The target was an Lrp/AsnC ligand binding domain-containing protein from an unclassified Bartonella.

Target sequence (possibly a single domain of the protein): MKPIFMQLQCVPGKTYEVADMLYTREIVSELYSTSGEFDLLLKIYVAEDKDIGKFLSENVLDIPGIVRSLTTMTFTAF

Starting nanobody (VHH), numbered sequentially along the chain: DVQLVESGGGVVQPGGSLRLSCVASGYTGGINVMGWYRQAPGKEREKVAHIGRYNSTDYADSAKGRFTISRDESKNTVYLQMNSLRPEDTAAYYCRARDFRYDLEYWGQGTLVTVSS

Here is the predicted structure of the unmutated complex.
């Protein structure tokens, strides 16, 4: 099972609420606040037989307060 | 270290209501999520509801519309209000707390809920 990383830009003032929902759903293995264009960086493991786009839409992107996201797929761990 | 003590279980008729309480003690400042799980005899333990530090909630499909998780921070207590109870809700109910920073998980001793006529 390979990790997926996402960076989320949140509505100003909503970052803690978005983070709280991510933890409450227990779908992230790691979650950080970040500087720059994005407010959150998260690491998710998705089962290899799952539709990644559907999983992210149903479990992450439906959370109120997300403006945009950038998803980074991984290939090889060194 | 965190200790969790459940109360409020009992015997109730179908259609009835119960309110479970989970009192947390010890250092709770690192806890990100608290919640309720249940286990019926011969079945796997399953999520019922979670509540986050900032009061986000997440419910299992079987609980939606009937159960409400809530928190009273002044009492370090998490509640599960269970309405419209059915025989299939019969189980041991466990309080759980999770600290993601240290990957720690805490469980209470459980409280029994029996729904029968």
């Amino acid at each position: 099972m390979k990790p997926i990383f996402m960076q989320l830009q949140c509505v100003p003032g909503k970052t803690y609420e978005v983070a709280d929902m991510l933890y409450t759903r227990e779908i992230v293995s790691e979650l950080y606040s970040t500087s720059g264009e994005f407010d959150l960086l998260l690491k998710i493991y998705v089962a290899e037989d799952k539709d990644i786009g559907k999983f992210l839409s149903e479990n992450v992107l439906d959370i109120p307060g997300i403006v945009r996201s950038l998803t980074t797929m991984t290939f090889t761990a060194f | 270290d965190v200790q969790l003590v459940e109360s409020g279980g009992g015997v109730v008729q179908p259609g009835g209501s119960l309110r479970l309480s989970c009192v947390a003690s010890g250092y709770t400042g690192g806890i990100n999520v608290m919640g309720w799980y249940r286990q019926a005899p011969g079945k796997e333990r399953e999520k019922v509801a979670h509540i986050g530090r900032y009061n986000s909630t997440d419910y299992a499909d079987s609980a939606k519309g009937r159960f409400t998780i809530s928190r009273d921070e002044s009492k370090n207590t998490v509640y599960l209000q269970m309405n419209s109870l059915r025989p299939e809700d019969t189980a041991a109910y466990y309080c759980r707390a999770r600290d993601f920073r240290y990957d720690l998980e805490y469980w209470g001793q459980g409280t029994l809920v029996t729904v029968s006529s």

All structures, and all gains or losses in binding described here, were computed rather than measured.

## Variant 1: D58T

The D58T mutation in the binder's CDR2 was predicted to be harmful. The original aspartate lay against target T24 and R25, at the end of a helix. Threonine still touched T24 and formed a hydrogen bond to its backbone, but gave up R25. Nearby, binder S56 gained a hydrogen bond to the backbone of target E17 but stopped packing against T24, and binder G52 lost its backbone hydrogen bond to T24. The new bonds apparently did not make up for these losses, or for removing a negative charge beside an arginine. The starting design remained the parent sequence.

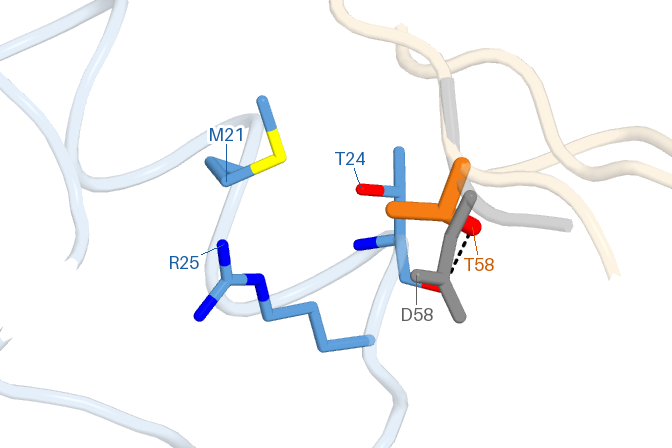
Close-up of D58T, with the old side chain in gray, the new one in orange and target residues M21, T24 and R25 in blue. Here and below, any dashes link polar atoms that lie close in one sampled model; the text counts only contacts that most of the models share.

## Variant 2: S56H

S56H, also in CDR2, was predicted to diminish binding sharply. In the parent sequence, the serine hydrogen-bonded to target D20 through both its backbone and its hydroxyl, and nestled against D20, M21 and T24. The variant could not be placed reliably on the target, so its contacts were unknown. An imidazole ring may be too large for a site where a small hydroxyl sat close to the helix. Serine was retained.

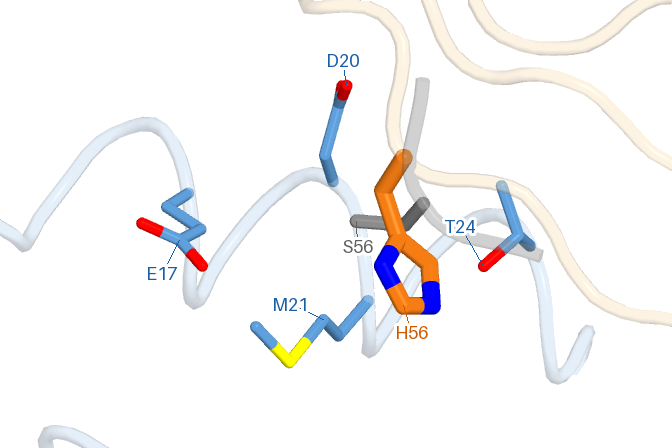
The S56H mutation with target residues E17, D20, M21 and T24.

## Variant 3: H50W

At the start of CDR2, H50W was predicted to be strongly deleterious. The histidine formed a hydrogen bond to the backbone of target T24 and rested against T24 and E26, where the helix gives way to a loop. No trustworthy complex emerged with tryptophan. Although indole can also donate a hydrogen bond, its bulk and differently placed NH probably did not suit this site. The mutation was discarded.

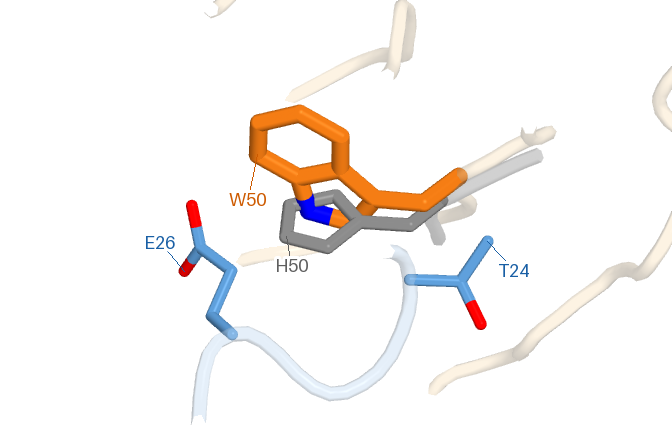
Close-up of H50W beside target residues T24 and E26.

## Variant 4: G52E

The CDR2 mutation G52E was predicted to be very harmful. The glycine backbone hydrogen-bonded to target T24, just ahead of the stretch from binder R53 to S56 whose backbone engaged target D20. With glutamate, the binding orientation was unresolved. Glycine has no side chain and can adopt backbone angles that other residues disfavor, so the substitution may have crowded the helix or distorted the loop. The parent sequence was unchanged.

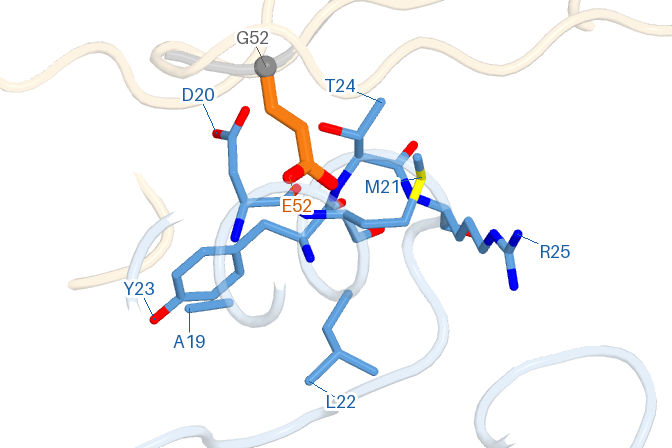
G52E overlaid on the earlier design's pose, with target residues A19 through R25.

## Variant 5: G52L

Placing leucine at the same position, G52L, was predicted to diminish binding greatly. No dependable model remained in which to look for the backbone hydrogen bond to target T24. Because an uncharged, hydrophobic residue also fared badly, repulsion from target D20 could not be the whole explanation at this position. A lack of space or a strained backbone would fit both results. Glycine was kept.

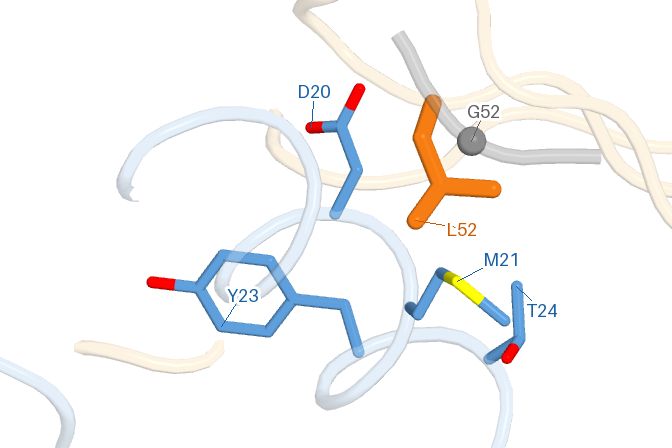
The G52L mutation with target residues D20, M21, Y23 and T24.

## Variant 6: S56W

S56W was predicted to be highly deleterious and was not carried forward. Tryptophan removed the hydroxyl that had bonded to target D20 and put a large ring system where serine had fitted against M21 and T24. The variant had no well-defined binding mode. Together with S56H, this suggested a need for a small hydrogen-bonding side chain, although neither variant separated added bulk from loss of the hydroxyl.

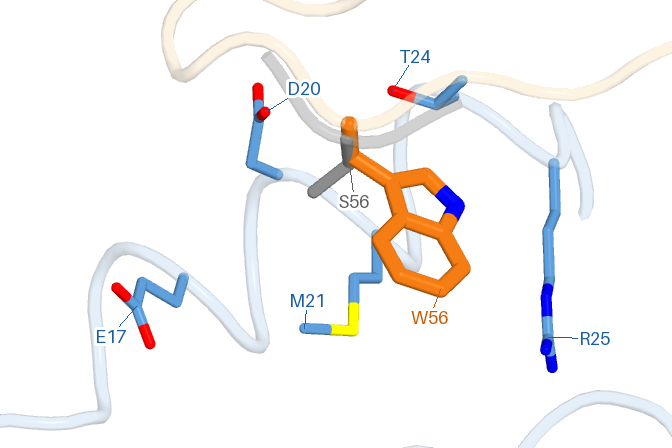
Close-up of S56W among target residues E17, D20, M21, T24 and R25.

## Variant 7: G52D

For G52D, the effect was predicted to be severely harmful. Whereas the glycine backbone had bonded to target T24, the aspartate variant could not be positioned with any certainty. Shortening the acidic side chain relative to glutamate therefore offered no rescue, consistent with very little room between this part of CDR2 and the target helix. The parent sequence stayed as it was.

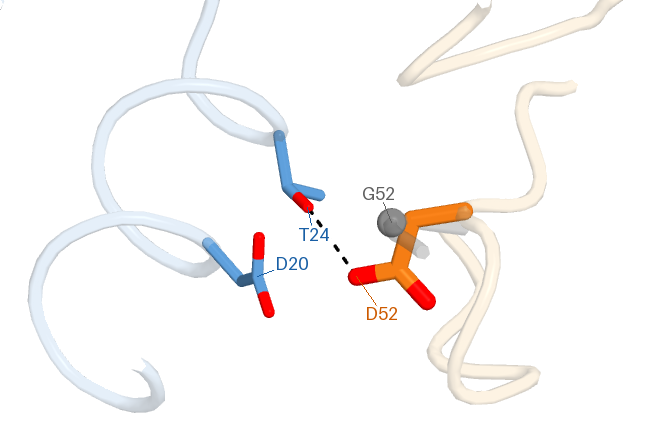
The G52D mutation beside target residues D20 and T24.

## Variant 8: D58L

D58L was predicted to diminish binding. Leucine only grazed target T24 and R25, against which the aspartate had rested, and binder H50 and S56 both stopped packing against T24. Leucine is branched much like aspartate but is nonpolar, so shape alone seemed insufficient here. A carboxylate may be favored near the positive charge of R25, even though the parent model showed no salt bridge between them. Aspartate was retained.

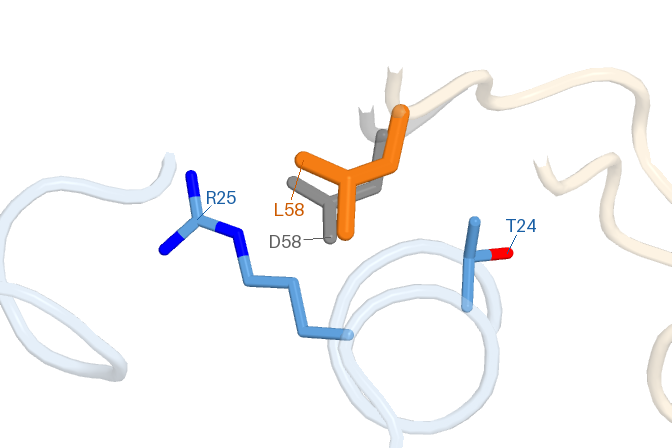
Close-up of D58L with target residues T24 and R25.

## Variant 9: G52S

The serine substitution G52S was predicted to be strongly deleterious. The glycine's backbone bond to target T24 could not be followed into the variant, which yielded no credible bound structure. Serine is among the smallest replacements available and carries no charge. Its failure suggested that even a minimal side chain obstructed the approach to the helix or altered the loop's conformation. The mutation was dropped.

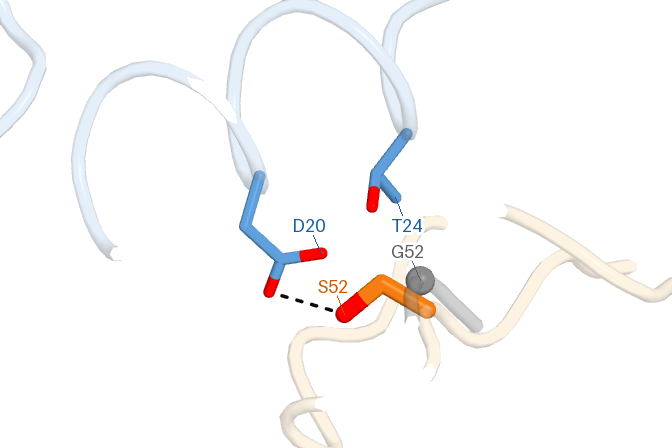
The G52S mutation with target residues D20 and T24.

## Variant 10: V33F

In CDR1, V33F was predicted to boost binding. Valine had contacted target Y23 and T24, and phenylalanine preserved those contacts while extending to E26 in the adjoining loop. The larger, flat side chain probably filled space that valine left open at the end of the helix. Target E26 was also the salt-bridge partner of binder R96 and R98, so the ring added packing at an already engaged site. The V33F variant became the parent sequence.

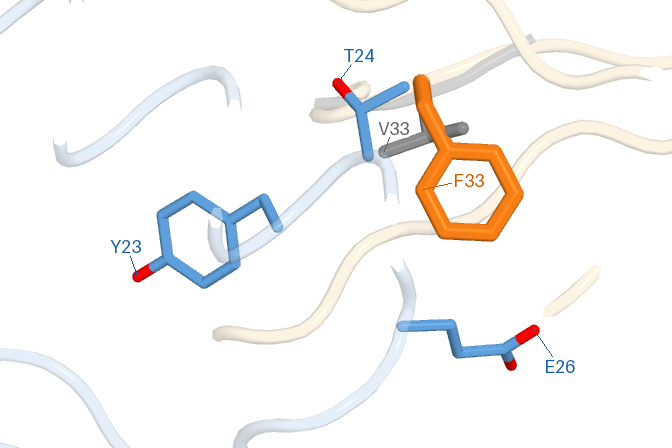
Close-up of V33F with target residues Y23, T24 and E26.

## Variant 11: I51L

I51L, made in CDR2 of the new parent sequence, was predicted to be harmful. Both isoleucine and leucine made only marginal contact with target T24, so the interface contacts did not explain the result. Moving the side-chain branch point might have changed how the binder supported its neighboring H50 and G52, but this remained conjecture. Isoleucine was kept.

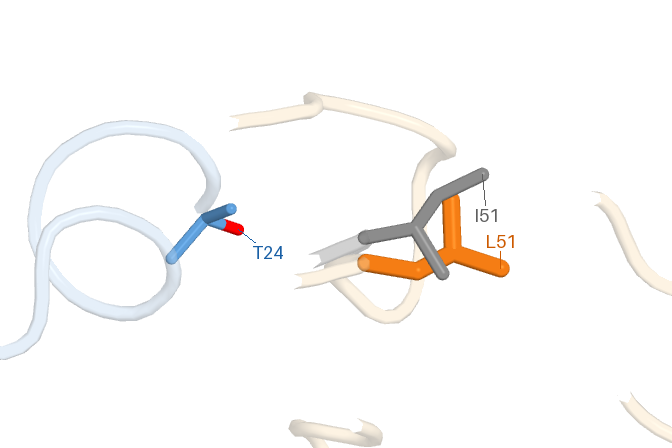
The I51L mutation with target residue T24.

## Variant 12: G52R

G52R was predicted to diminish binding drastically. In place of a defined complex with the glycine backbone bonded to target T24, the variant gave only an uncertain arrangement. Arginine might in principle complement acidic target residues such as D20 and E26, yet a positive charge failed here just as negative ones had. This again pointed to space or backbone geometry as the constraint. The mutation was not adopted.

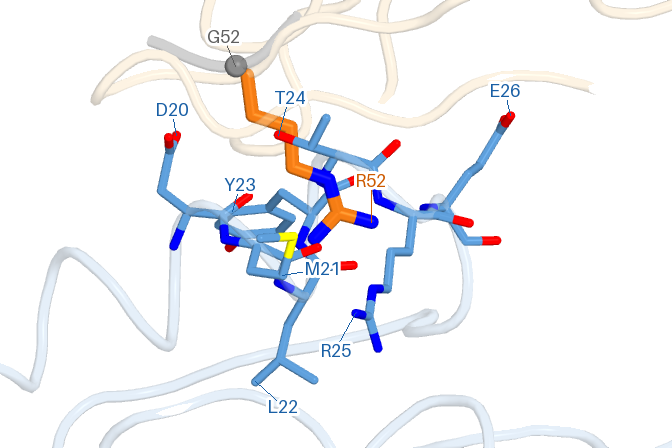
G52R overlaid on the earlier design's pose, with target residues D20 through E26.

## Variant 13: G52D with F33 present

G52D, this time made in the parent sequence carrying V33F, was again predicted to be very harmful. As before, replacing the glycine that bonded to target T24 left no reliable model of the complex. The additional CDR1 packing apparently could not compensate for a disturbance in CDR2, and glycine stayed in place.

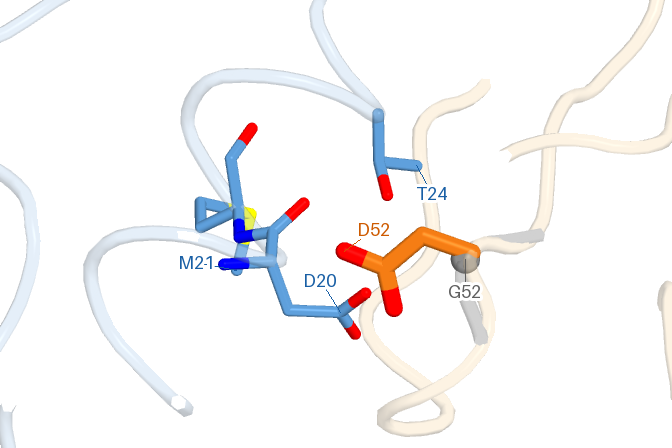
G52D overlaid on the earlier design's pose, with target residues D20, M21 and T24.

## Variant 14: H50Y

The CDR2 mutation H50Y was predicted to be highly deleterious. Histidine had combined a hydrogen bond to the backbone of target T24 with packing against T24 and E26, whereas the tyrosine variant found no convincing placement. Tyrosine is longer and carries its hydrogen-bond donor at the far tip of the ring. As with tryptophan, aromatic character seemed unable to substitute for histidine's compact geometry. The parent sequence kept H50.

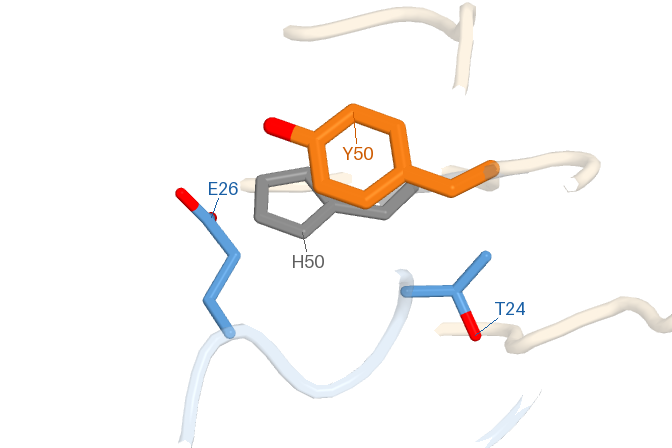
Close-up of H50Y beside target residues T24 and E26.

## Variant 15: D58Q

D58Q was predicted to diminish binding severely and was set aside. Unlike aspartate, glutamine scarcely reached target T24 and R25. Target T24 also lost its hydrogen bond with the backbone of binder G52 and its packing with binder S56. Like threonine and leucine, glutamine removed the negative charge near R25 and disturbed contacts elsewhere in CDR2, suggesting that aspartate helped to seat the whole loop. The contacts did not clearly explain why this penalty was larger.

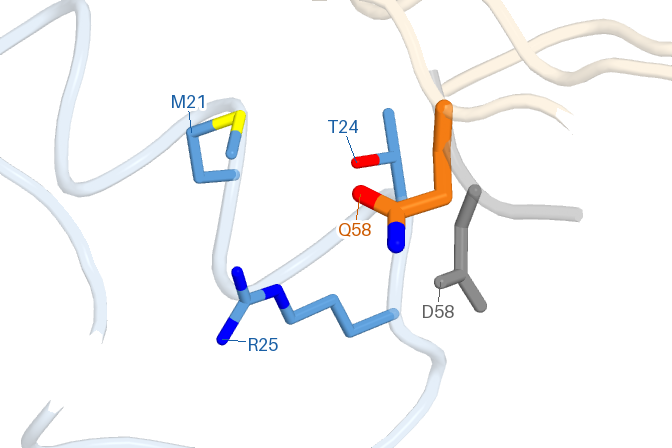
The D58Q mutation with target residues M21, T24 and R25.

## Variant 16: G52Q

Introducing glutamine through G52Q was predicted to be strongly deleterious. The modelled complex was too uncertain to show what replaced the glycine's backbone bond to target T24. Acidic, basic, hydrophobic and neutral polar residues had all given the same result here, which was most simply read as a requirement for glycine itself. The parent sequence was unchanged.

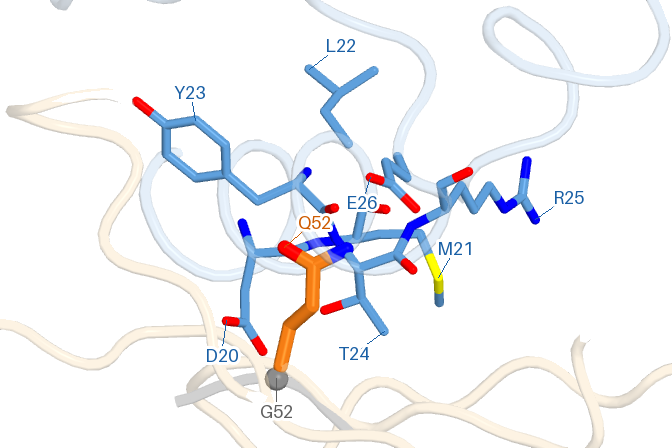
G52Q overlaid on the earlier design's pose, with target residues D20 through E26.

## Variant 17: F100V

In CDR3, F100V was predicted to be beneficial. Phenylalanine had lain against target Y23 and E26. Valine maintained the contact with Y23 and exchanged E26 for S29, in a strand of the target. The compact, branched side chain may have fitted more comfortably between Y23 and that strand. Target E26 still had packing from binder F33 and H50 and salt bridges from R96 and R98, which perhaps made the lost contact dispensable. The mutation was carried forward.

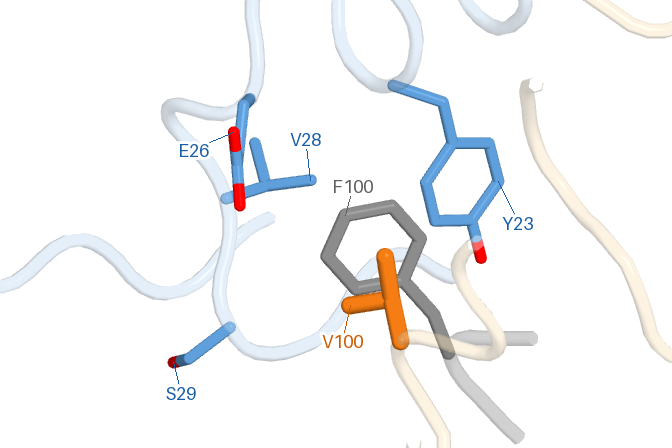
Close-up of F100V with target residues Y23, E26, V28 and S29.

## Final design and target preferences

The best design combined V33F and F100V. It was predicted to bind better than the starting nanobody, and its interface was modelled with confidence.

Final sequence: DVQLVESGGGVVQPGGSLRLSCVASGYTGGINFMGWYRQAPGKEREKVAHIGRYNSTDYADSAKGRFTISRDESKNTVYLQMNSLRPEDTAAYYCRARDVRYDLEYWGQGTLVTVSS

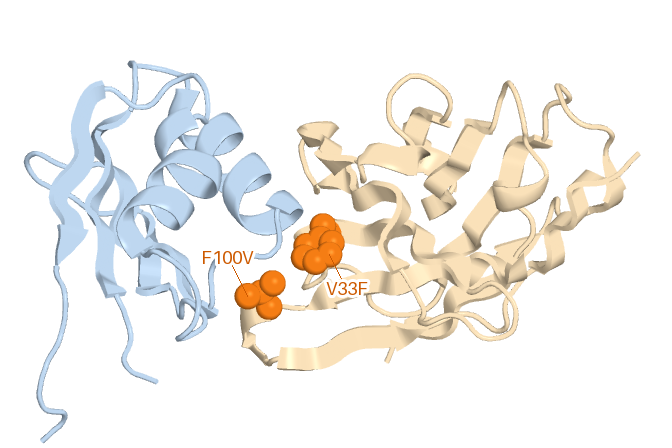
The whole final complex, with the target in pale blue, the binder in pale orange and the side chains that differ from the start as orange spheres.

The predictions favored a binder that held CDR2 closely against the target helix spanning Y16 to R25. The backbone of binder R53 through S56 hydrogen-bonded to target D20, while binder Y54 lay against target Y16 and D20. Outside CDR2, binder N32 contacted target Y23, and the positive charges of binder R96 and R98 paired with target E26. Apart from S56, these positions were not mutated, so their roles rested on the modelled contacts alone.

Among the tested CDR2 positions, the predictions favored a compact hydrogen-bonding histidine at 50, isoleucine over leucine at 51, glycine at 52, a small hydroxyl-bearing serine at 56 and a short acidic side chain at 58, beside target R25. The changes to avoid were any side chain at 52, larger rings at 50, bulky residues at 56 and uncharged replacements at 58. The predicted gains came from adjusting hydrophobic packing around target Y23, with a larger aromatic residue at binder position 33 and a smaller aliphatic one at position 100.